The target is the KANL3/Tex30 alpha/beta hydrolase-like domain-containing protein, possibly a single domain of it.

Target sequence: MLAAGEAGLVDGLLLLSYPLHPPGRPSELRTAHLPKLTAPTVFAHGSRDPFGSLEEIEAARTLIAAPTSLVAVRGAGHDLFRVPRRAGADVAAEIVAAFLGLVG

Starting antibody Fv, numbered sequentially along each chain: VH: QVQLVQSGAEVRKPGASVTVSCKTSGYNFTKHNIVWVRQAPGQGLEWMGVIDISINQKYFAQKFKGRVTLTRDTSTSTVFMELSSLRSDDTAIYYCARELGYDDNGRYVEAIDFWGQGTLVTVSS VL: DIVMTQSPLSLPVTPGEAASISCRSSQSLLDDDGNAYLDWYLQKPGQSPQLLIYLASKRFTGVPHRFSGSGSGTEFTLKISRVEAEDVGVYYCMQSFDDPTFGQGTKVEIK

Here is the predicted structure of the unmutated complex.
Amino acid sequence: MLAAGEAGLVDGLLLLSYPLHPPGRPSELRTAHLPKLTAPTVFAHGSRDPFGSLEEIEAARTLIAAPTSLVAVRGAGHDLFRVPRRAGADVAAEIVAAFLGLVG
Amino acid sequence: QVQLVQSGAEVRKPGASVTVSCKTSGYNFTKHNIVWVRQAPGQGLEWMGVIDISINQKYFAQKFKGRVTLTRDTSTSTVFMELSSLRSDDTAIYYCARELGYDDNGRYVEAIDFWGQGTLVTVSS
Amino acid sequence: DIVMTQSPLSLPVTPGEAASISCRSSQSLLDDDGNAYLDWYLQKPGQSPQLLIYLASKRFTGVPHRFSGSGSGTEFTLKISRVEAEDVGVYYCMQSFDDPTFGQGTKVEIK
């Protein structure tokens, strides 16, 4: 939950591998603070992340009143940067591009 | 029943571009990604790329980066694949196909469960 | 890219006999949870490919039980317990652990 702190001091938020629910417990959603977010927010999330599916993250990001987007990282689990090397170094570049596109 | 119906055969000269359409039906279009796979005459299968329909995100095999464009039209449940700078060795049957998607454990499975009928693209001078 | 190597490339069979096709990957296809991202497809003559097995061993809906998949890590096997005439065609493995790649295919034919 890297970007949740100091939200009032940044032009936007980047949420890496947001832990939406415990593995195997999809009904135990951790969404209470999402409606409080007022900055443009980018989610970066692995397609194999057991803490939330891409579908569940899509639904959760609708709770944020500010503009949002989702960068899916194909093949990544919860550790977003320990991926099979699909397009390798491009994961970070994709995330940065989405963030700059949203806040700019 | 799940169905993917592709546009008809195309003939092009080297250097041109071609677009193949893939109209889907029988399932929720946004719940499954669409992959493209080609098969040159007498050859095996070659994975080209995929579009995530819901978020409009694309991934390509390294060989095709820069030459393939994938787009979708959610109002018609249709995906489009454009291949540019065609060469004679791009002559192949091009398939659109659907990824299986999320399994019962919440993990996204990239197995290809339903395939279109294929579109022959012939590139000749 | 992960290289997928199939053997044999050609497999003549007599109906009613068992058949076995191997697929080897140049690196492990296992994720941290033990899932192997290996699928098997059949392309019957003149048809589009069809999914048989996914995640190494899971049979896709409607696929006859004579088809079974096994293996883990880098070595995988598709078995057909009793080959039928309708099983002729080219069998492909595909990995989706990384950027997806297919094996070169195994042509199964009667005789």
């Amino acid at each position: 939950m890297l970007a949740a702190g100091e939200a009032g001091l940044v032009d936007g938020l980047l949420l890496l591998s947001y832990p939406l629910h415990p593995p195997g417990r999809p009904s135990e959603l951790r969404t209470a603070h999402l409606p409080k977010l007022t900055a443009p927010t980018v989610f970066a999330h692995g397609s194999r992340d057991p803490f939330g599916s891409l579908e569940e993250i899509e639904a959760a990001r609708t709770l944020i009143a500010a503009p949002t987007s989702l960068v899916a990282v194909r093949g990544a689990g919860h550790d977003l940067f320990r991926v099979p090397r699909r397009a390798g170094a491009d994961v970070a570049a994709e995330i940065v591009a989405a963030f700059l596109g949203l806040v700019g | 029943q799940v169905q993917l119906v592709q546009s008809g055969a195309e003939v092009r000269k080297p250097g041109a571009s071609v677009t193949v359409s893939c109209k889907t039906s029988g399932y929720n279009f946004t719940k499954h990604n669409i992959v493209w796979v080609r098969q040159a005459p007498g050859q095996g299968l070659e994975w080209m790329g995929v579009i995530d329909i819901s978020i409009n995100q694309k991934y390509f095999a390294q060989k095709f980066k820069g030459r393939v464009t994938l787009t979708r039209d959610t109002s018609t449940s249709t995906v489009f694949m454009e291949l540019s700078s065609l060469r004679s060795d791009d002559t192949a049957i091009y398939y659109c196909a659907r990824e299986l998607g999320y399994d019962d454990n919440g993990r996204y499975v990239e197995a290809i469960d339903f395939w279109g009928q294929g579109t022959l693209v012939t590139v000749s001078s | 890219d992960i290289v997928m190597t199939q053997s044999p490339l050609s497999l003549p069979v007599t109906p009613g006999e068992a058949a076995s096709i191997s697929c080897r990957s140049s690196q492990s296809l296992l994720d941290d949870d033990g899932n192997a991202y290996l699928d098997w497809y059949l392309q019957k003559p003149g048809q589009s490919p069809q999914l048989l097995i996914y995640l190494a061993s899971k049979r896709f809906t409607g696929v006859p039980h004579r088809f079974s998949g096994s293996g883990s890590g880098t070595e995988f096997t598709l078995k057909i317990s009793r080959v039928e005439a309708e099983d002729v065609g080219v069998y492909y493995c595909m990995q989706s652990f990384d950027d997806p790649t297919f094996g070169q295919g195994t042509k199964v034919e009667i005789k």

All structures and binding effects described here were computed rather than measured.

## Mutant 1: VH Y102F and R107Q

With VH Y102F and R107Q, both in CDR-H3, the binder was predicted to bind less tightly. VH Tyr102 had lain against target Ser53, Leu54 and Glu55 and hydrogen-bonded to the Leu54 backbone. Phenylalanine, lacking the hydroxyl, kept only Ser53. VH Arg107 had merely grazed the target, so the tyrosine seemed the likelier loss. Neither mutation was kept.

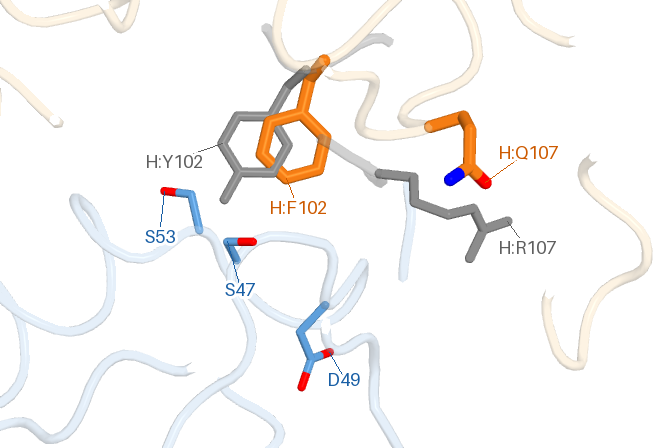
VH Y102F and R107Q near target Ser47, Asp49 and Ser53, with old side chains gray, new ones orange and target residues blue. The close-ups each come from a single predicted structure, whose polar contacts are dashed; only those that persist from model to model count as bonds in the text.

## Mutant 2: VH N105Q and Y108N

Applied to the starting design, VH N105Q and Y108N favored binding in the prediction. VH Tyr108 had simply rested on target Ser47, whereas asparagine also hydrogen-bonded to its backbone, a plausible gain from a small amide. VH residue 105 made no lasting contact in either form. This became the working design.

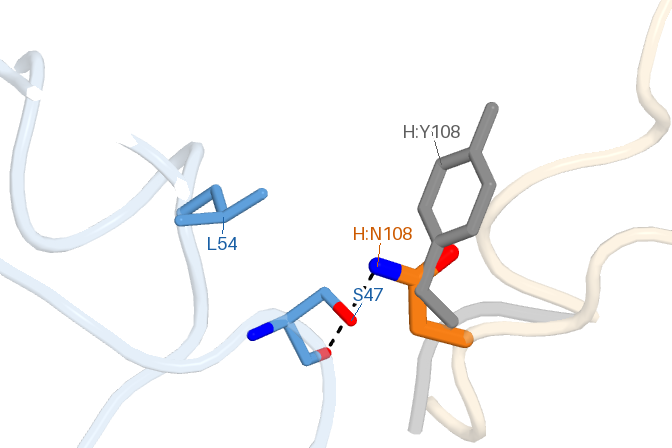
VH Y108N with target Ser47 and Leu54.

## Mutant 3: VH Y59F and E110K

The computed verdict on VH Y59F and E110K was greatly reduced binding. VH Glu110 had formed salt bridges with target Arg48 and Arg74, while VH Tyr59 lay against Arg74 and Arg86. The mutant could not be placed reliably, so its contacts were unknown, but a lysine would probably repel those arginines. Both mutations were dropped.

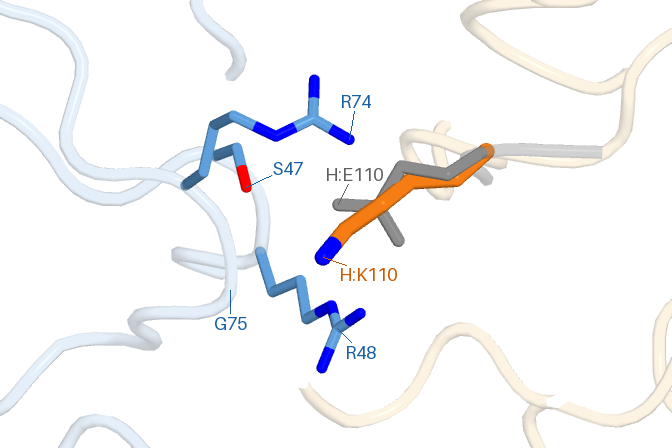
VH E110K laid onto the earlier pose, with target Ser47, Arg48, Arg74 and Gly75.

## Mutant 4: VH D52Y and S54A

The VH D52Y and S54A variant showed better predicted binding. In CDR-H2, VH Asp52 had made no stable contact, but tyrosine reached target Ser47, Leu54 and Arg74, probably filling unused space. VH Ala54 settled against target Glu55. The pose also shifted, drawing VH Ile55 onto target Leu54 and Glu58 and taking VH Gln57 off target Ala72. Both mutations were carried forward.

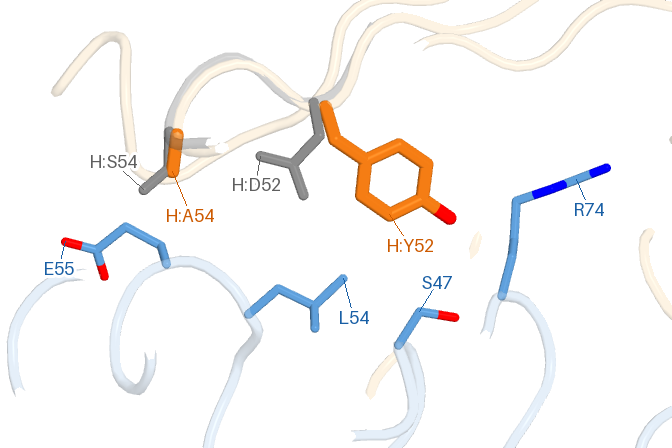
VH D52Y and S54A with target Ser47, Leu54, Glu55 and Arg74, the old binder laid onto the new pose.

## Mutant 5: VL F97S

With VL F97S, the binder was expected to bind less tightly. The CDR-L3 phenylalanine had packed against target Pro84, and serine only brushed Pro84 and Arg48. Aromatic rings sit well against proline, and serine was presumably too small to substitute. The working design stood.

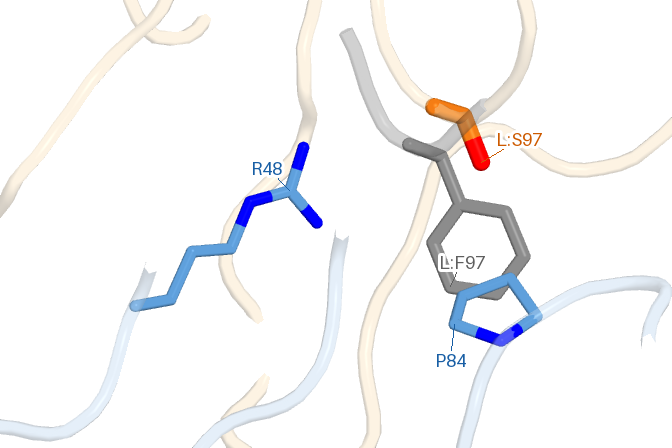
VL F97S with target Arg48 and Pro84.

## Mutant 6: VH T30L

Applied to the working design, VH T30L was predicted to favor binding. Threonine and leucine alike only skimmed target Glu55 from CDR-H1, so local contacts did not explain the gain. Farther off, VH Tyr102 traded a hydrogen bond to the target Asp49 backbone for one to His21. The leucine was kept.

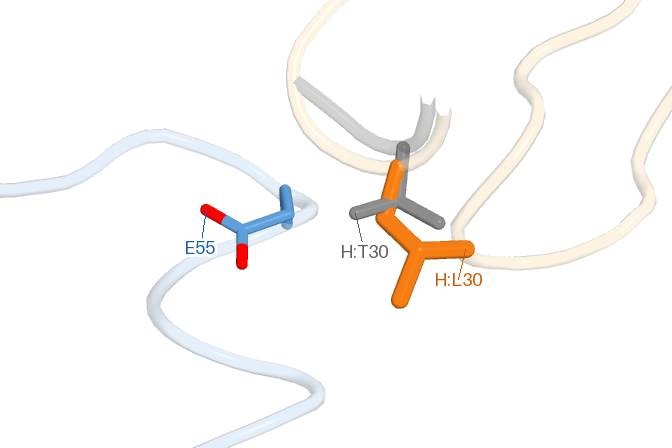
VH T30L with target Glu55.

## Mutant 7: VH Y52H and VL F97W

The modelled verdict on VH Y52H and VL F97W was reduced binding. The smaller histidine scarcely reached target Ser47, Leu54 and Arg74, which the tyrosine had covered. Tryptophan preserved both the packing on target Pro84 and the backbone hydrogen bond to Arg48, so suspicion fell on the histidine. The pair was discarded.

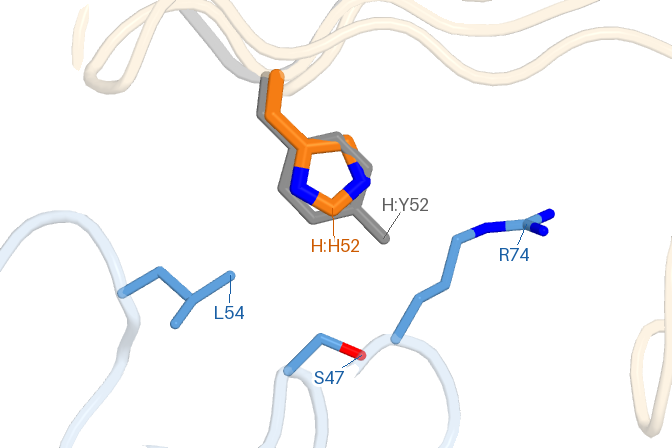
VH Y52H with target Ser47, Leu54 and Arg74.

## Mutant 8: VH A54Y and VL S96Y

The VH A54Y and VL S96Y variant showed poorer predicted binding. VH Tyr54 extended the alanine's contact with target Glu55 to Glu58 and Ala59, and VL residue 96 kept its backbone hydrogen bond to target Arg48. Nothing in these contacts accounted for the decline. Neither tyrosine was retained.

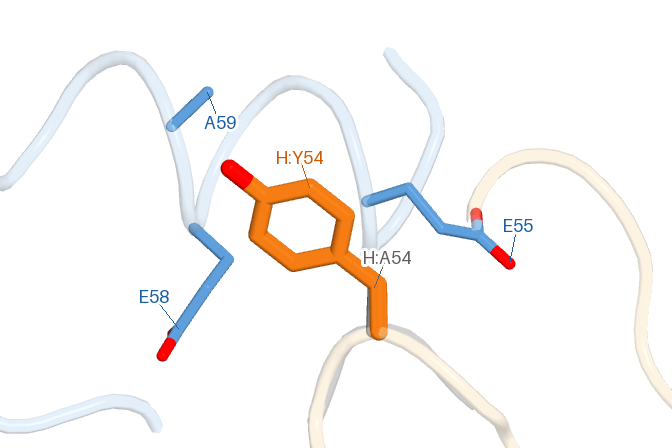
VH A54Y with target Glu55, Glu58 and Ala59.

## Mutant 9: VH L30M and K31T

With VH L30M and K31T, the modelled binder bound less tightly. VH Lys31 had formed a salt bridge with target Glu55, which the short, neutral threonine hardly touched. Methionine was as peripheral as leucine, making the lost charge pair the likelier cause. The working design was unchanged.

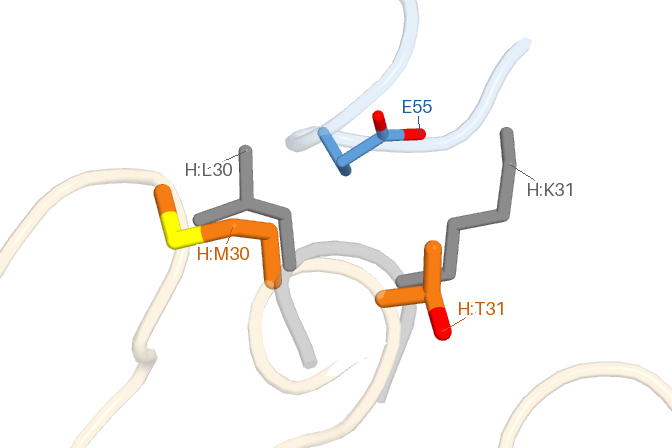
VH K31T and L30M with target Glu55.

## Mutant 10: VH Y59V and G106R

Applied to the working design, VH Y59V and G106R strongly disfavored predicted binding. Valine still met target Arg74, and the arginine packed against target Gly24, which the glycine had only grazed. However, VH Tyr52 left target Ser47, and VH Tyr102 lost hydrogen bonds to target His21 and Glu56. Either removing the ring or replacing a flexible glycine could have unsettled these loops. Both were dropped.

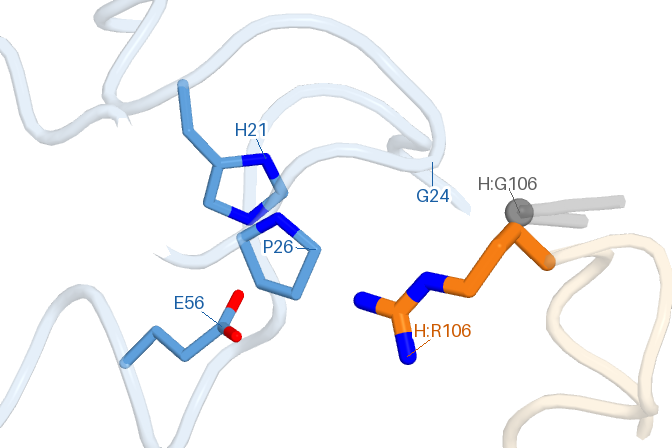
VH G106R with target His21, Gly24, Pro26 and Glu56.

## Mutant 11: VL F97W

The computed verdict on VL F97W alone was essentially unchanged binding. Like phenylalanine, tryptophan lay against target Pro84 and hydrogen-bonded through its backbone to Arg48. Either ring apparently sufficed, which further implicated the histidine in mutant 7. The working design kept phenylalanine.

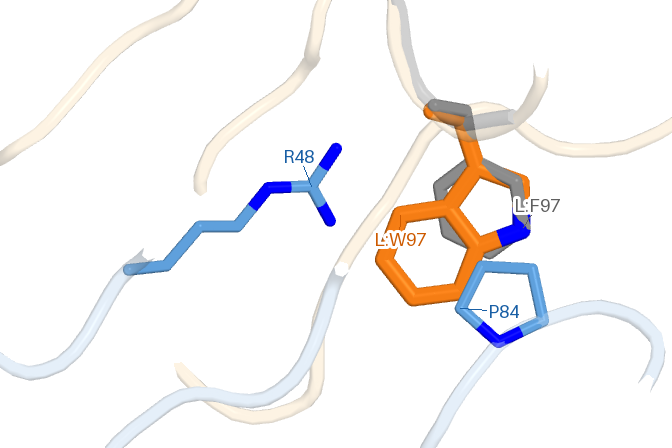
VL F97W with target Arg48 and Pro84.

## Mutant 12: VH Y59T and VL P100A

The VH Y59T and VL P100A variant showed much poorer predicted binding. Threonine still touched target Arg74, but VH Tyr52 again came off target Ser47, hinting that the ring of VH Tyr59 supported its neighbor. The alanine lost the proline's faint contact with Arg74 and may also have loosened CDR-L3. Neither was kept.

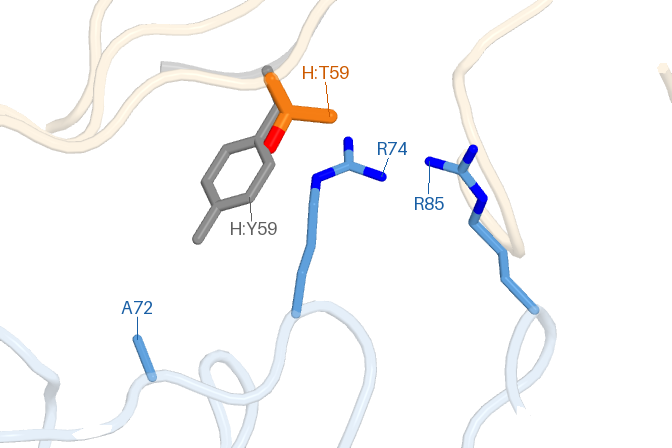
VH Y59T with target Ala72, Arg74 and Arg85.

## Mutant 13: VH I112F and VL F97W

With VH I112F and VL F97W, the binder was predicted to bind more tightly. The tryptophan kept its earlier contacts and now also packed against target Arg48. VH Tyr102 exchanged hydrogen bonds to target His21, Ser53 and Glu56 for bonds to the Ser47 and Asp49 backbone. VH residue 112 had no stable target contact in either form, but since F97W alone had been neutral, I112F probably helped indirectly, perhaps only alongside the tryptophan. Both entered the working design.

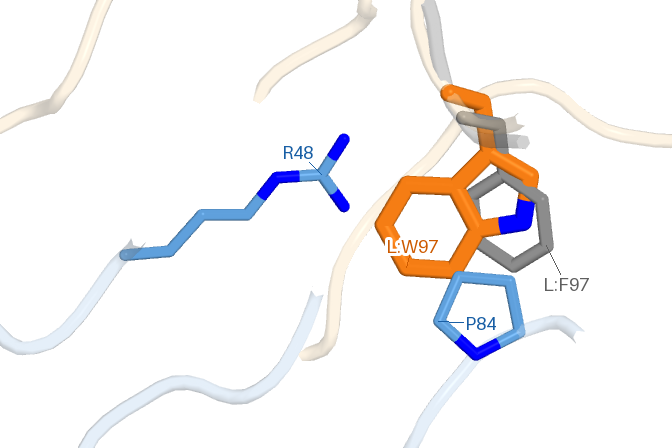
VL F97W with target Arg48 and Pro84.

## Mutant 14: VH Y102D and D104G

Applied to the working design, VH Y102D and D104G disfavored binding in the model. Aspartate kept none of the tyrosine's backbone hydrogen bonds or its packing on target Asp49 and Ser53. It was probably too short, and its charge ill-suited to Asp49. The glycine gave up only a glancing contact with target Gly24. The pair was discarded.

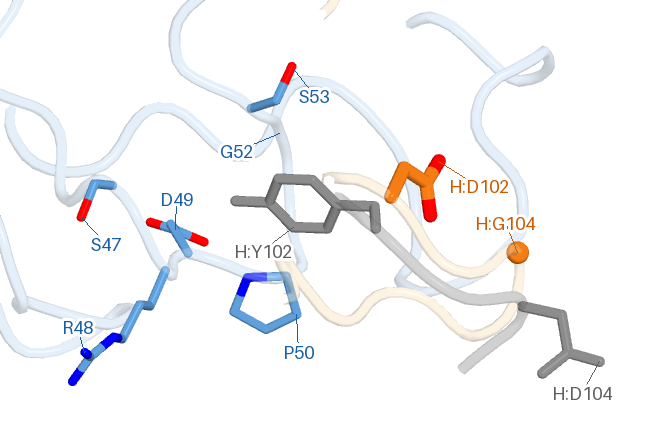
VH Y102D and D104G with target Ser47, Arg48, Asp49, Pro50, Gly52 and Ser53.

## Mutant 15: VH Y52V and I55T

The predicted verdict on VH Y52V and I55T was sharply reduced binding. Valine lost target Ser47 and Arg74 and only just reached Leu54, again suggesting that VH position 52 needed a long ring. Threonine kept the isoleucine's contacts with target Leu54 and Glu58, though with less hydrophobic surface. The working design stood.

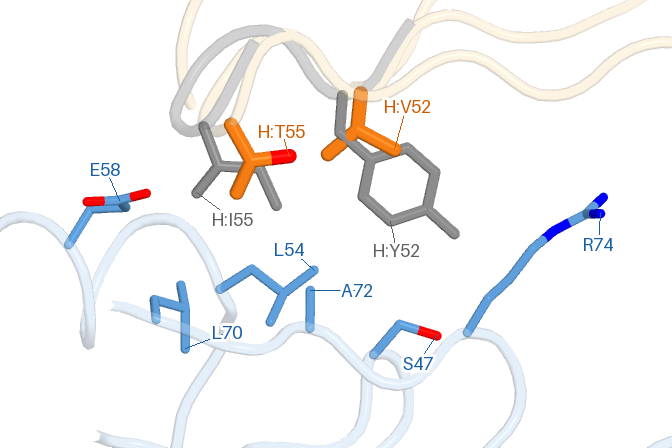
VH I55T and Y52V with target Ser47, Leu54, Glu58, Leu70, Ala72 and Arg74.

## Mutant 16: VH Y102S and VL Y37R

The VH Y102S and VL Y37R variant showed poorer computed binding. Serine had a hydroxyl but evidently lacked the tyrosine's reach, making no lasting contact. In CDR-L1, the arginine still lay against target Arg48, as VL Tyr37 had, but brought like charges together, and VL Trp97 lost its packing there. Either mutation could have hurt, and neither was kept.

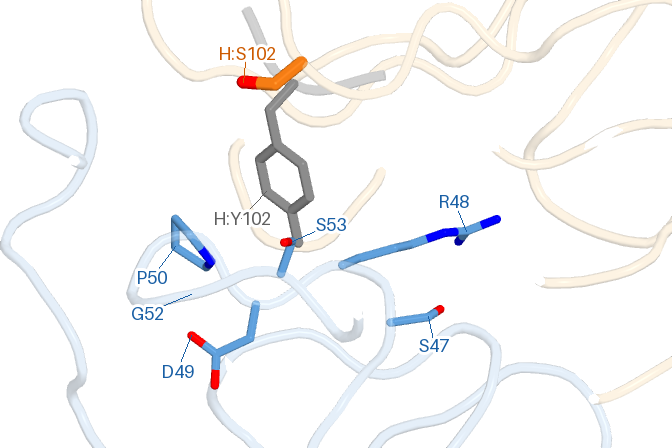
VH Y102S with target Ser47, Arg48, Asp49, Pro50, Gly52 and Ser53.

## Mutant 17: VH I55K and Y59Q

With VH I55K and Y59Q, the binder was expected to bind far less tightly. VH Ile55 had covered target Leu54 and Glu58, and VH Tyr59 had lain against target Arg74. No trustworthy pose emerged, so the loss of nonpolar packing was only a possible explanation. Both mutations were dropped.

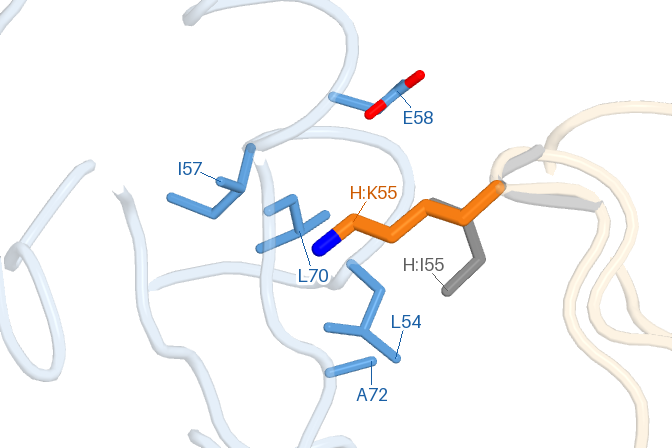
VH I55K laid onto the earlier pose, with target Leu54, Ile57, Glu58, Leu70 and Ala72.

## What this target wants from a binder

Mutant 13 was the best design, with a confidently modelled interface and far better predicted binding than the start. It carried VH T30L, D52Y, S54A, N105Q, Y108N and I112F, with VL F97W.

Final sequence: VH: QVQLVQSGAEVRKPGASVTVSCKTSGYNFLKHNIVWVRQAPGQGLEWMGVIYIAINQKYFAQKFKGRVTLTRDTSTSTVFMELSSLRSDDTAIYYCARELGYDDQGRNVEAFDFWGQGTLVTVSS VL: DIVMTQSPLSLPVTPGEAASISCRSSQSLLDDDGNAYLDWYLQKPGQSPQLLIYLASKRFTGVPHRFSGSGSGTEFTLKISRVEAEDVGVYYCMQSWDDPTFGQGTKVEIK

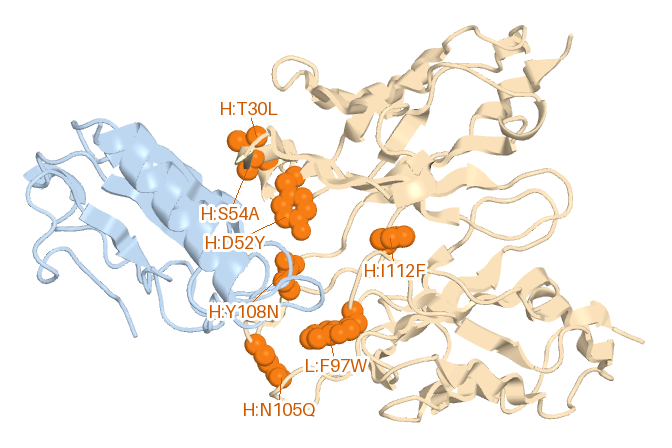
The final complex, with the target pale blue, the binder pale orange and side chains that differ from the start as orange spheres.

The predictions favored acidic and aromatic partners for the target's arginine-rich loops. VH Glu110 paired with target Arg48, VL Asp32 with Arg82, VL Asp98 with Arg85, and VL Asp99 with Arg74 and Arg85, although those aspartates were never varied. VL Tyr37 and an aromatic at VL 97 flanked Arg48, the latter also covering target Pro84. Along the target helix, the favored arrangement was VH Lys31 and a small VH Ala54 at Glu55, with hydrophobic VH Ile55 on Leu54.

The models also preferred tyrosine at VH 52, to span target Ser47, Leu54 and Arg74, and at VH 102, to hydrogen-bond to the loop backbone at Ser47 and Asp49, where VH Asn108 also bonded to Ser47. Every mutant lacking VH Tyr59 fared far worse, though each carried a second mutation. VH Leu30 and Phe112 were favored for reasons the contacts left unclear.

The predictions argued against shrinking these aromatics, placing positive charge beside target Arg48, or giving up the salt bridge to target Glu55. Added bulk that merely touched more of the target was no guarantee of better predicted binding.